# Tuning a minibinder against a polymer-forming cytoskeletal protein

The target is a polymer-forming cytoskeletal family protein from Campylobacterota.

Target sequence: MGIFSKTNKQPKLQTGTTVINSGTTLKGMIDTKGSIFIDGRFEGIIVATQDVTIGKNGEVLGEIRSKVLTVNGMIDGLFDVDQVNILGSGKVIGKMQYDELIIEHNGIFEGEGKKKNSTLSSKYNKLEINQEYLISEVSE

Starting binder: MSEAVKKILEKLKTADDYEKMDLRREIYKNLPVELYDELLDGMSEEDLPDFKKKLDIFREAKKNQ

Predicted complex (target, then binder):
Amino acid sequence: MGIFSKTNKQPKLQTGTTVINSGTTLKGMIDTKGSIFIDGRFEGIIVATQDVTIGKNGEVLGEIRSKVLTVNGMIDGLFDVDQVNILGSGKVIGKMQYDELIIEHNGIFEGEGKKKNSTLSSKYNKLEINQEYLISEVSE
Amino acid sequence: MSEAVKKILEKLKTADDYEKMDLRREIYKNLPVELYDELLDGMSEEDLPDFKKKLDIFREAKKNQ
Repeated sequence: MGIFSKTNKQPKLQTGTTVINSGTTLKGMIDTKGSIFIDGRFEGIIVATQDVTIGKNGEVLGEIRSKVLTVNGMIDGLFDVDQVNILGSGKVIGKMQYDELIIEHNGIFEGEGKKKNSTLSSKYNKLEINQEYLISEVSE
Repeated sequence: MSEAVKKILEKLKTADDYEKMDLRREIYKNLPVELYDELLDGMSEEDLPDFKKKLDIFREAKKNQ
């Protein structure tokens, strides 16, 4: 019954991704050394040492710490990541800090972004402020 | 006043938003739910809304666990 007797088919190589499907609502804290894919609703804190992906139907209210955060749904809160990718259906509301930010065409960021330990972040934040200004005029 | 609560409140006086995020994670992991009201009672009016919202989520989550 050893771990190595069936190494080709061991499920342990497949334990790296937690999936929350559409129709599921969870509250609390997810703390994992793997990756997370969310297509349902989560409220609380997510800590992942690898990737967090918010699918097109996903909604997260709260806080995320991860290596890479990819958003194709909606997130609202505070985000501390190494890289954030906001895809065309993605909407990020709130505050975030990052080493690298990529916003695809039609991606929406409403809030405040800060590049970690970079003197260039204020210059690039001015480009993102154009989207923030537009959203502020609508929110009235 | 509990020492854990006092320490968190002292950290809040100089914390930025991301340090407050770390404090909320520390609260979830380490602070007993029984101390949440003591912590909230000591918070400034500026911090209270955000922390109360998260701690209410934490209370609800911990009832199921």

Nothing here is measured in a lab: every structure and every outcome is a computed prediction.

## Step 1: Y18F

How does the Y18F variant stack up against the starting binder?

Result: Roughly level in predicted binding, so the starting binder remains the working design.

Y18, on the binder's second helix, rests against target L78, M96 and Q97 and hydrogen-bonds to the backbone of the last two. Phenylalanine lacks the hydroxyl and loses those bonds, but its ring still meets target D80, K95, M96 and Q97. This suggests the ring matters more than the hydroxyl.

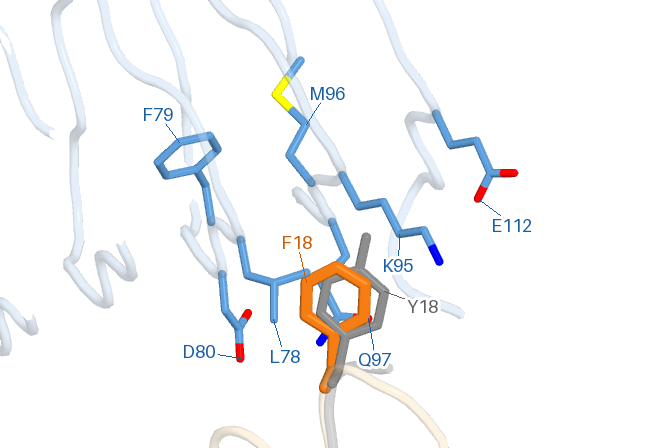
Y18F near target L78, M96 and Q97, with the old side chain gray, the new one orange and target residues blue. Throughout, dashed lines are the polar contacts of just the one model drawn; only those that persist from model to model count as bonds in the text.

## Step 2: D17E+Y18D

Say we build D17E+Y18D into the binder. Gain, loss or no real change?

Result: A large predicted loss, and the pair is dropped.

Binder D17 normally touches target L78 and forms a salt bridge with target K95. The swaps lengthen that acid and replace the neighboring ring with a second one. The variant cannot be placed reliably on the target, so losing the ring is only a plausible cause.

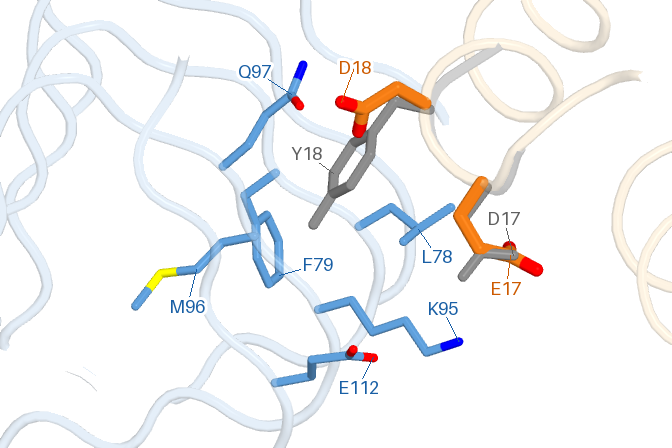
D17E+Y18D laid onto the working design's pose, near target L78, K95 and Q97.

## Step 3: Y18K+M21K

Would trading the working design for Y18K+M21K improve it?

Result: No, a major predicted setback. Neither swap stays.

Binder M21 lies against target E63, I64 and L78, one helical turn from Y18. Two lysines put positive charge where largely nonpolar side chains sat, which may spoil the packing. With no trustworthy pose, neither swap can be singled out.

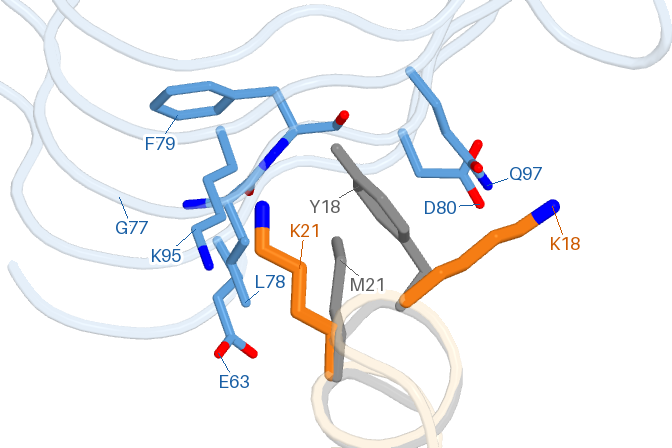
Y18K+M21K laid onto the working design's pose, near target E63, L78 and K95.

## Step 4: Y18G

What's the call on Y18G: keep, cut or indifferent?

Result: Cut; predicted binding worsens.

Glycine gives up the ring's packing and both hydrogen bonds, and only grazes target R65 and Q97. Elsewhere, binder Y28 reaches target G28 and binder K54 gains a salt bridge to target E63, apparently too little to compensate. Glycine also tends to loosen helices.

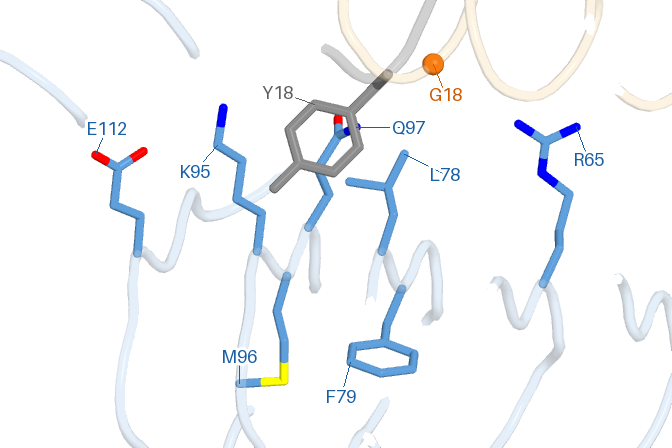
Y18G with target R65, L78, M96 and Q97.

## Step 5: D22Y+R25I

With D22Y+R25I, does the binder become less sticky toward the target?

Result: No, it is predicted to be far stickier, and this becomes the working design.

Binder D22 loses its salt bridge to target R65, but the new tyrosine leans on that arginine and hydrogen-bonds to both it and target D80. Binder R25 had held a positive charge near the same arginine while covering target I45 and V47. Isoleucine keeps those nonpolar partners, adds target M29 and removes the likely repulsion. Binder K29 also settles against target D31. Both swaps look favorable, but their contributions cannot be separated.

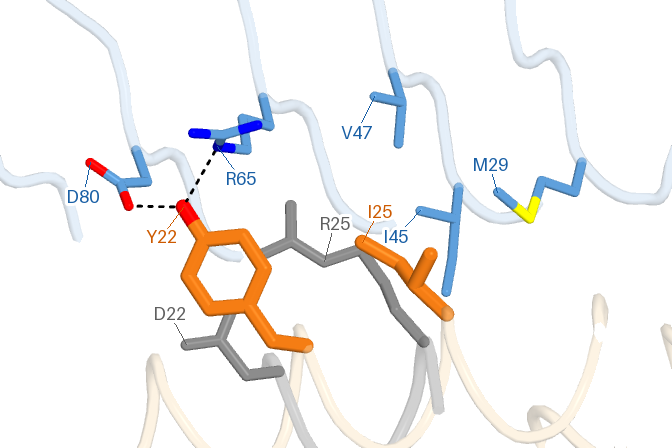
D22Y+R25I with target M29, I45, V47, R65 and D80.

## Step 6: M21V+K53E

How does M21V+K53E compare with the working design?

Result: Far behind it in predicted binding, so both swaps are discarded.

Binder M21 now spans target E63, R65 and L78, and the shorter valine misses R65. Binder K53 only brushes target E43, while glutamate there finds no lasting partner. Binder Y18 also loses its bond to target Q97, and binder I57 leaves target E43. Lost reach at 21, an acid near an acid at 53, or both could be responsible.

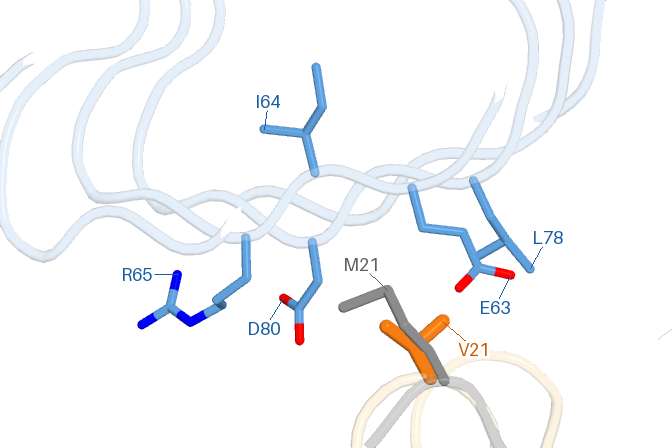
M21V with target E63, R65 and L78.

## Step 7: Y18I

Suppose we introduce Y18I. Does binding gain, lose or hold steady?

Result: A predicted loss, so tyrosine stays.

Binder Y18 covers target L78, D80, M96 and Q97, whereas isoleucine meets only Q97 and makes neither backbone bond. Binder K29 also stops packing against target D31. Being hydrophobic seems insufficient at position 18, where a broad, flat ring reaches more of the surface.

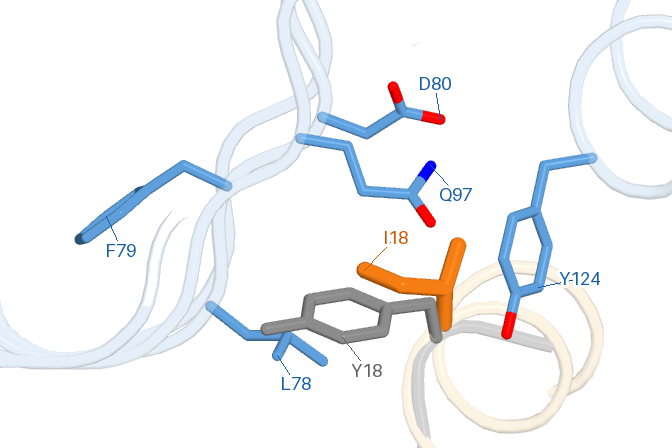
Y18I near target L78, D80 and Q97, with the old binder laid onto the new pose.

## Step 8: D17K+K54E

Would moving to D17K+K54E give us a better binder?

Result: No, a large predicted setback. The working design stands.

Both swaps reverse a charge. Lysine at binder position 17 touches target L78 and K95, but the salt bridge is gone. On the fourth helix, binder K54 had rested on target I45 and E63, and glutamate instead puts negative charge beside E63. Either mismatch could hurt, despite a new contact between binder M21 and target D80.

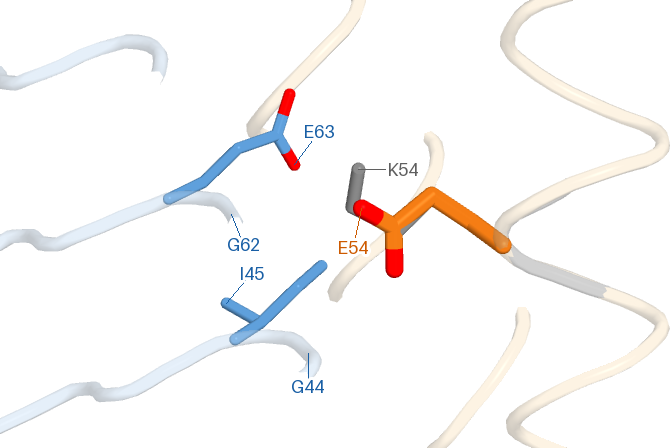
K54E near target I45 and E63, with the old binder laid onto the new pose.

## Step 9: Y22H

Keep, cut or indifferent: where does Y22H land?

Result: Cut; modelled binding weakens.

Histidine still leans on target R65 and hydrogen-bonds to target D80, but lacks tyrosine's bond to R65. The binder shifts, and its M21 picks up target D80. The smaller ring probably fits this charged pair less well.

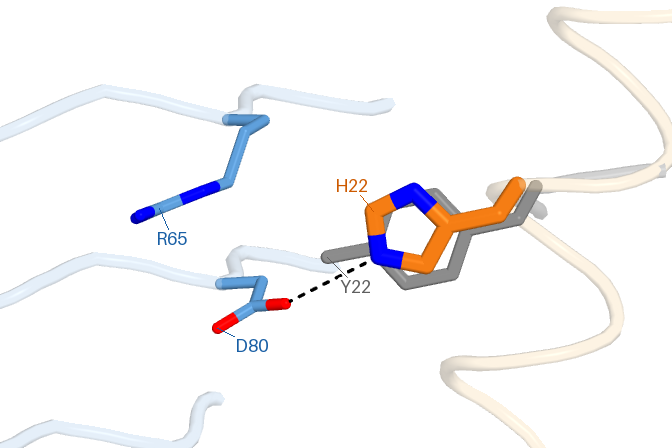
Y22H with target R65 and D80.

## Step 10: K54F

Does K54F make the binder less sticky?

Result: No, it is predicted to be stickier, and K54F joins the working design.

Phenylalanine keeps lysine's contacts with target I45 and E63 and adds target G44 and G62. Glycines have no side chain, so they likely leave exposed backbone on which a ring can lie. That seems to outweigh the lost packing between binder K29 and target D31.

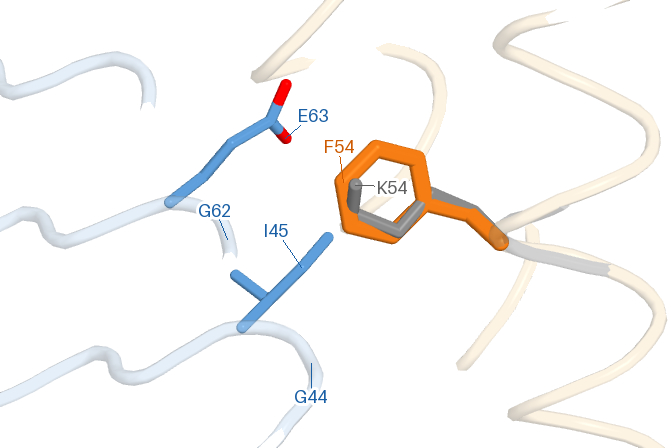
K54F near target G44, I45, G62 and E63, with the old binder laid onto the new pose.

## Step 11: I27L

How does I27L measure up to the working design?

Result: Roughly level in predicted binding, so isoleucine stays.

Neither side chain at this second-helix position holds a lasting contact with the target. Binder E60 gains packing against target K27 while binder I57 loses it against target G28. A conservative swap away from the interface seems to matter little.

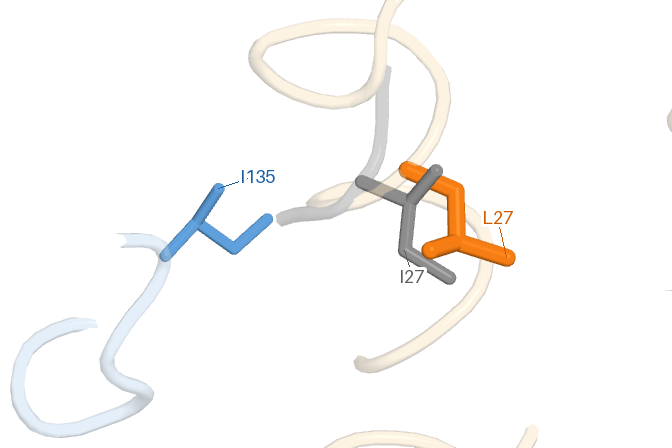
I27L with target I135.

## Step 12: K11I

Say we put K11I into the binder. Gain, loss or neither?

Result: No real change is predicted, and the swap is not carried forward.

K11 sits on the binder's first helix without a regular target partner. Isoleucine just skims target L127, outside the main site, which is probably too little contact to matter.

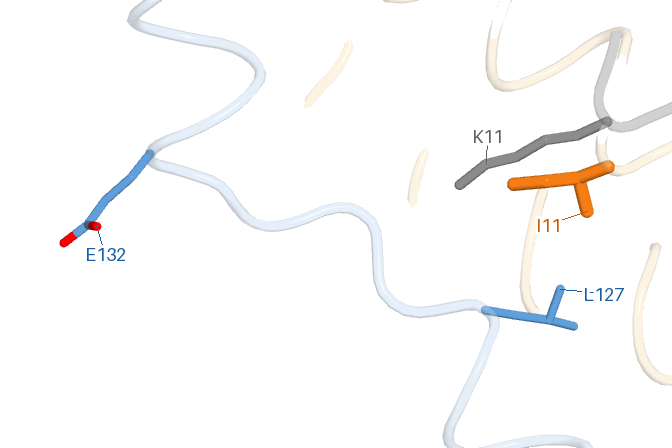
K11I with target L127 and E132.

## Step 13: K11I+Y28I

Would K11I+Y28I be an upgrade on the working design?

Result: No, a predicted setback, and the pair is set aside.

Binder I11 now meets target I129. Isoleucine at binder position 28 touches target M29, as tyrosine did, but binder F58 loses target I45. Since K11I alone is about neutral, Y28I is the likelier cause, perhaps because the ring supports nearby packing.

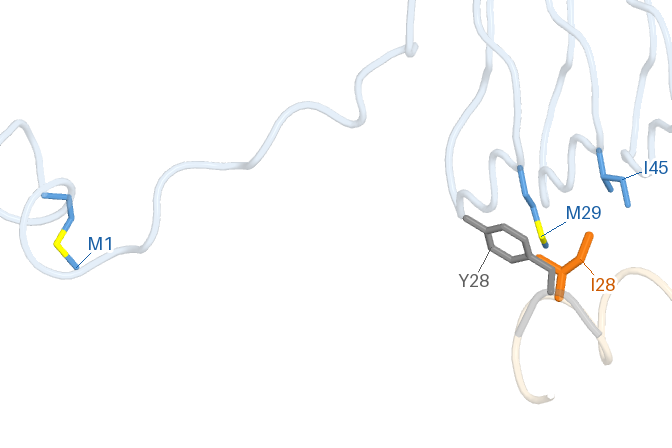
Y28I with target M29 and I45.

## Step 14: K53W

What's the verdict on K53W: keep, cut or indifferent?

Result: Keep; predicted binding improves, and the working design takes on W53.

Binder K53 has no stable target contact at this point. Tryptophan reaches target E43, L61 and G62, and the pose adjusts. Its large ring appears to extend the patch that binder F54 covers next door, putting an idle position to use.

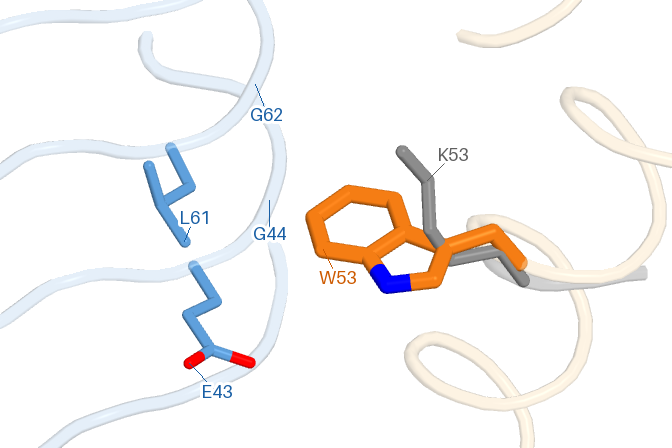
K53W with target E43, L61 and G62.

## Step 15: M21R

With M21R, is the binder any less sticky?

Result: Yes, it is predicted to be far less sticky. Methionine stays.

Arginine keeps target E63 and L78 and forms a salt bridge with target D80, but gives up target I64 and R65. The binder moves, its D17 leaves target L78, and its Y18 loses both packing and a hydrogen bond with target M96. The new salt bridge seems a poor trade for the fit of these neighbors.

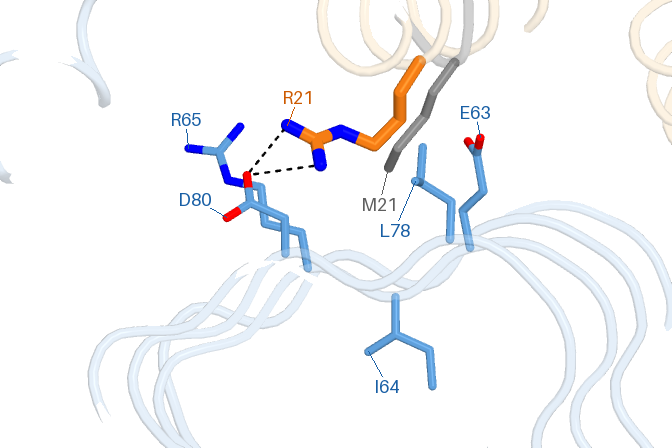
M21R with target E63, I64, R65, L78 and D80.

## Step 16: D17W+E19Y

Where does D17W+E19Y stand against the working design?

Result: Far behind it in predicted binding, so neither swap is kept.

Tryptophan spreads over target L78, K95, M96 and Q97 but forfeits the salt bridge to K95. In the shifted pose, binder Y18 loses target L78 and M96, though it gains a hydrogen bond to target D80. Binder position 19 has no lasting contact either way. Tryptophan may be crowding out Y18, but the pair does not isolate that effect.

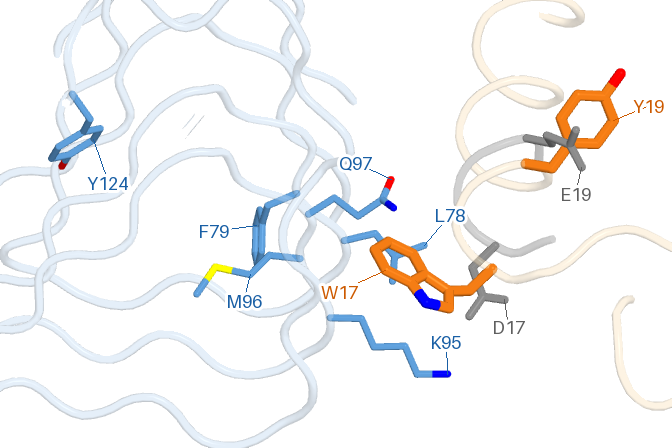
D17W+E19Y with target L78, K95, M96 and Q97.

## Step 17: I25L

Suppose we make I25L. Is that a gain, a loss or no real change?

Result: A predicted loss, so isoleucine remains.

Binder I25 nestles among target M29, I45 and V47. Leucine keeps M29 and V47 but misses I45. The two side chains are the same size, so the position of the branch probably decides the fit.

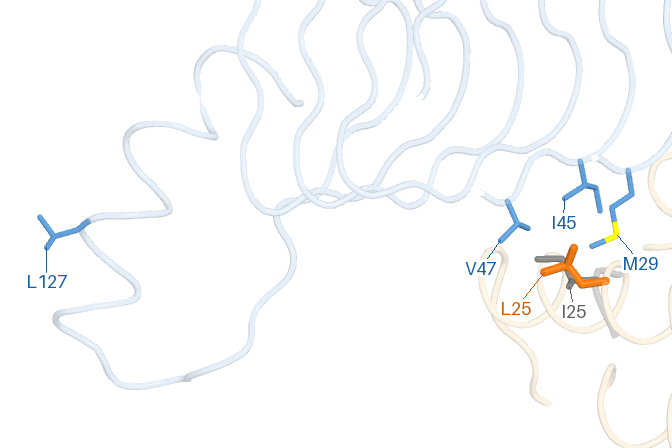
I25L with target M29, I45 and V47.

## Step 18: Y18H

Would switching to Y18H improve the binder?

Result: No, a predicted setback. Tyrosine keeps its place.

Histidine touches target L78, D80 and Q97 and hydrogen-bonds to Q97, but loses tyrosine's packing and backbone bond at target M96. Given that phenylalanine is tolerated without those bonds, the smaller, more polar ring is the likely problem.

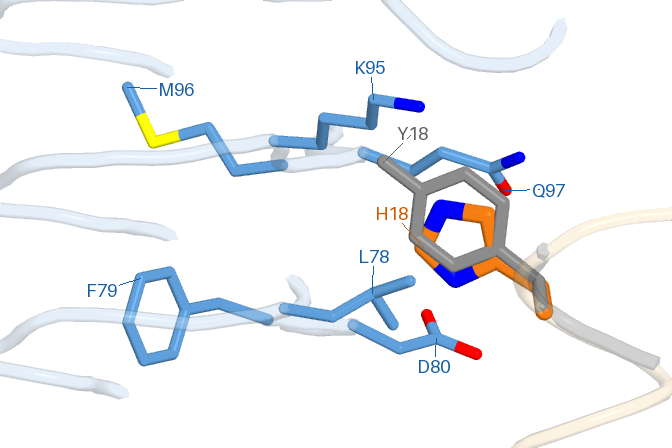
Y18H with target L78, D80, M96 and Q97.

## The final design

The best design overall is the one from step 14, carrying D22Y+R25I+K53W+K54F. It is predicted to bind far better than the starting binder, and its interface is modelled with confidence.

Final binder: MSEAVKKILEKLKTADDYEKMYLRIEIYKNLPVELYDELLDGMSEEDLPDFKWFLDIFREAKKNQ

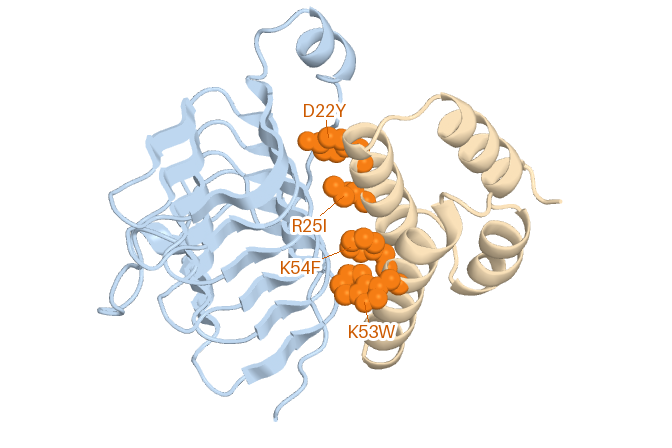
The whole final complex, with the target pale blue, the binder pale orange and the side chains of D22Y+R25I+K53W+K54F as orange spheres.

## What this target wants from a binder

The predictions favor well-fitted nonpolar and aromatic side chains laid across the target's strands by two helices. On the binder's second helix, position 18 does best with tyrosine or phenylalanine against target M96 and Q97; glycine, isoleucine and histidine fall short. Methionine suits position 21, between target E63 and L78. Tyrosine beats histidine at 22, beside target R65 and D80, and isoleucine beats leucine at 25, over target M29, I45 and V47. Binder Y28 is probably worth keeping too.

On the fourth helix, the predictions favor large rings at 53 and 54, covering the surface around target G44, L61 and G62, with binder I57 and F58 packing alongside. The best design also retains salt bridges from binder D17, R24, K29 and E60 to target K95, E63, D31 and K27, respectively.

The predictions argue against arginine at binder position 21 and, less directly, against placing like charges beside target E63 or K95. Added bulk or a new salt bridge looks unhelpful when it pulls binder Y18 away from target M96.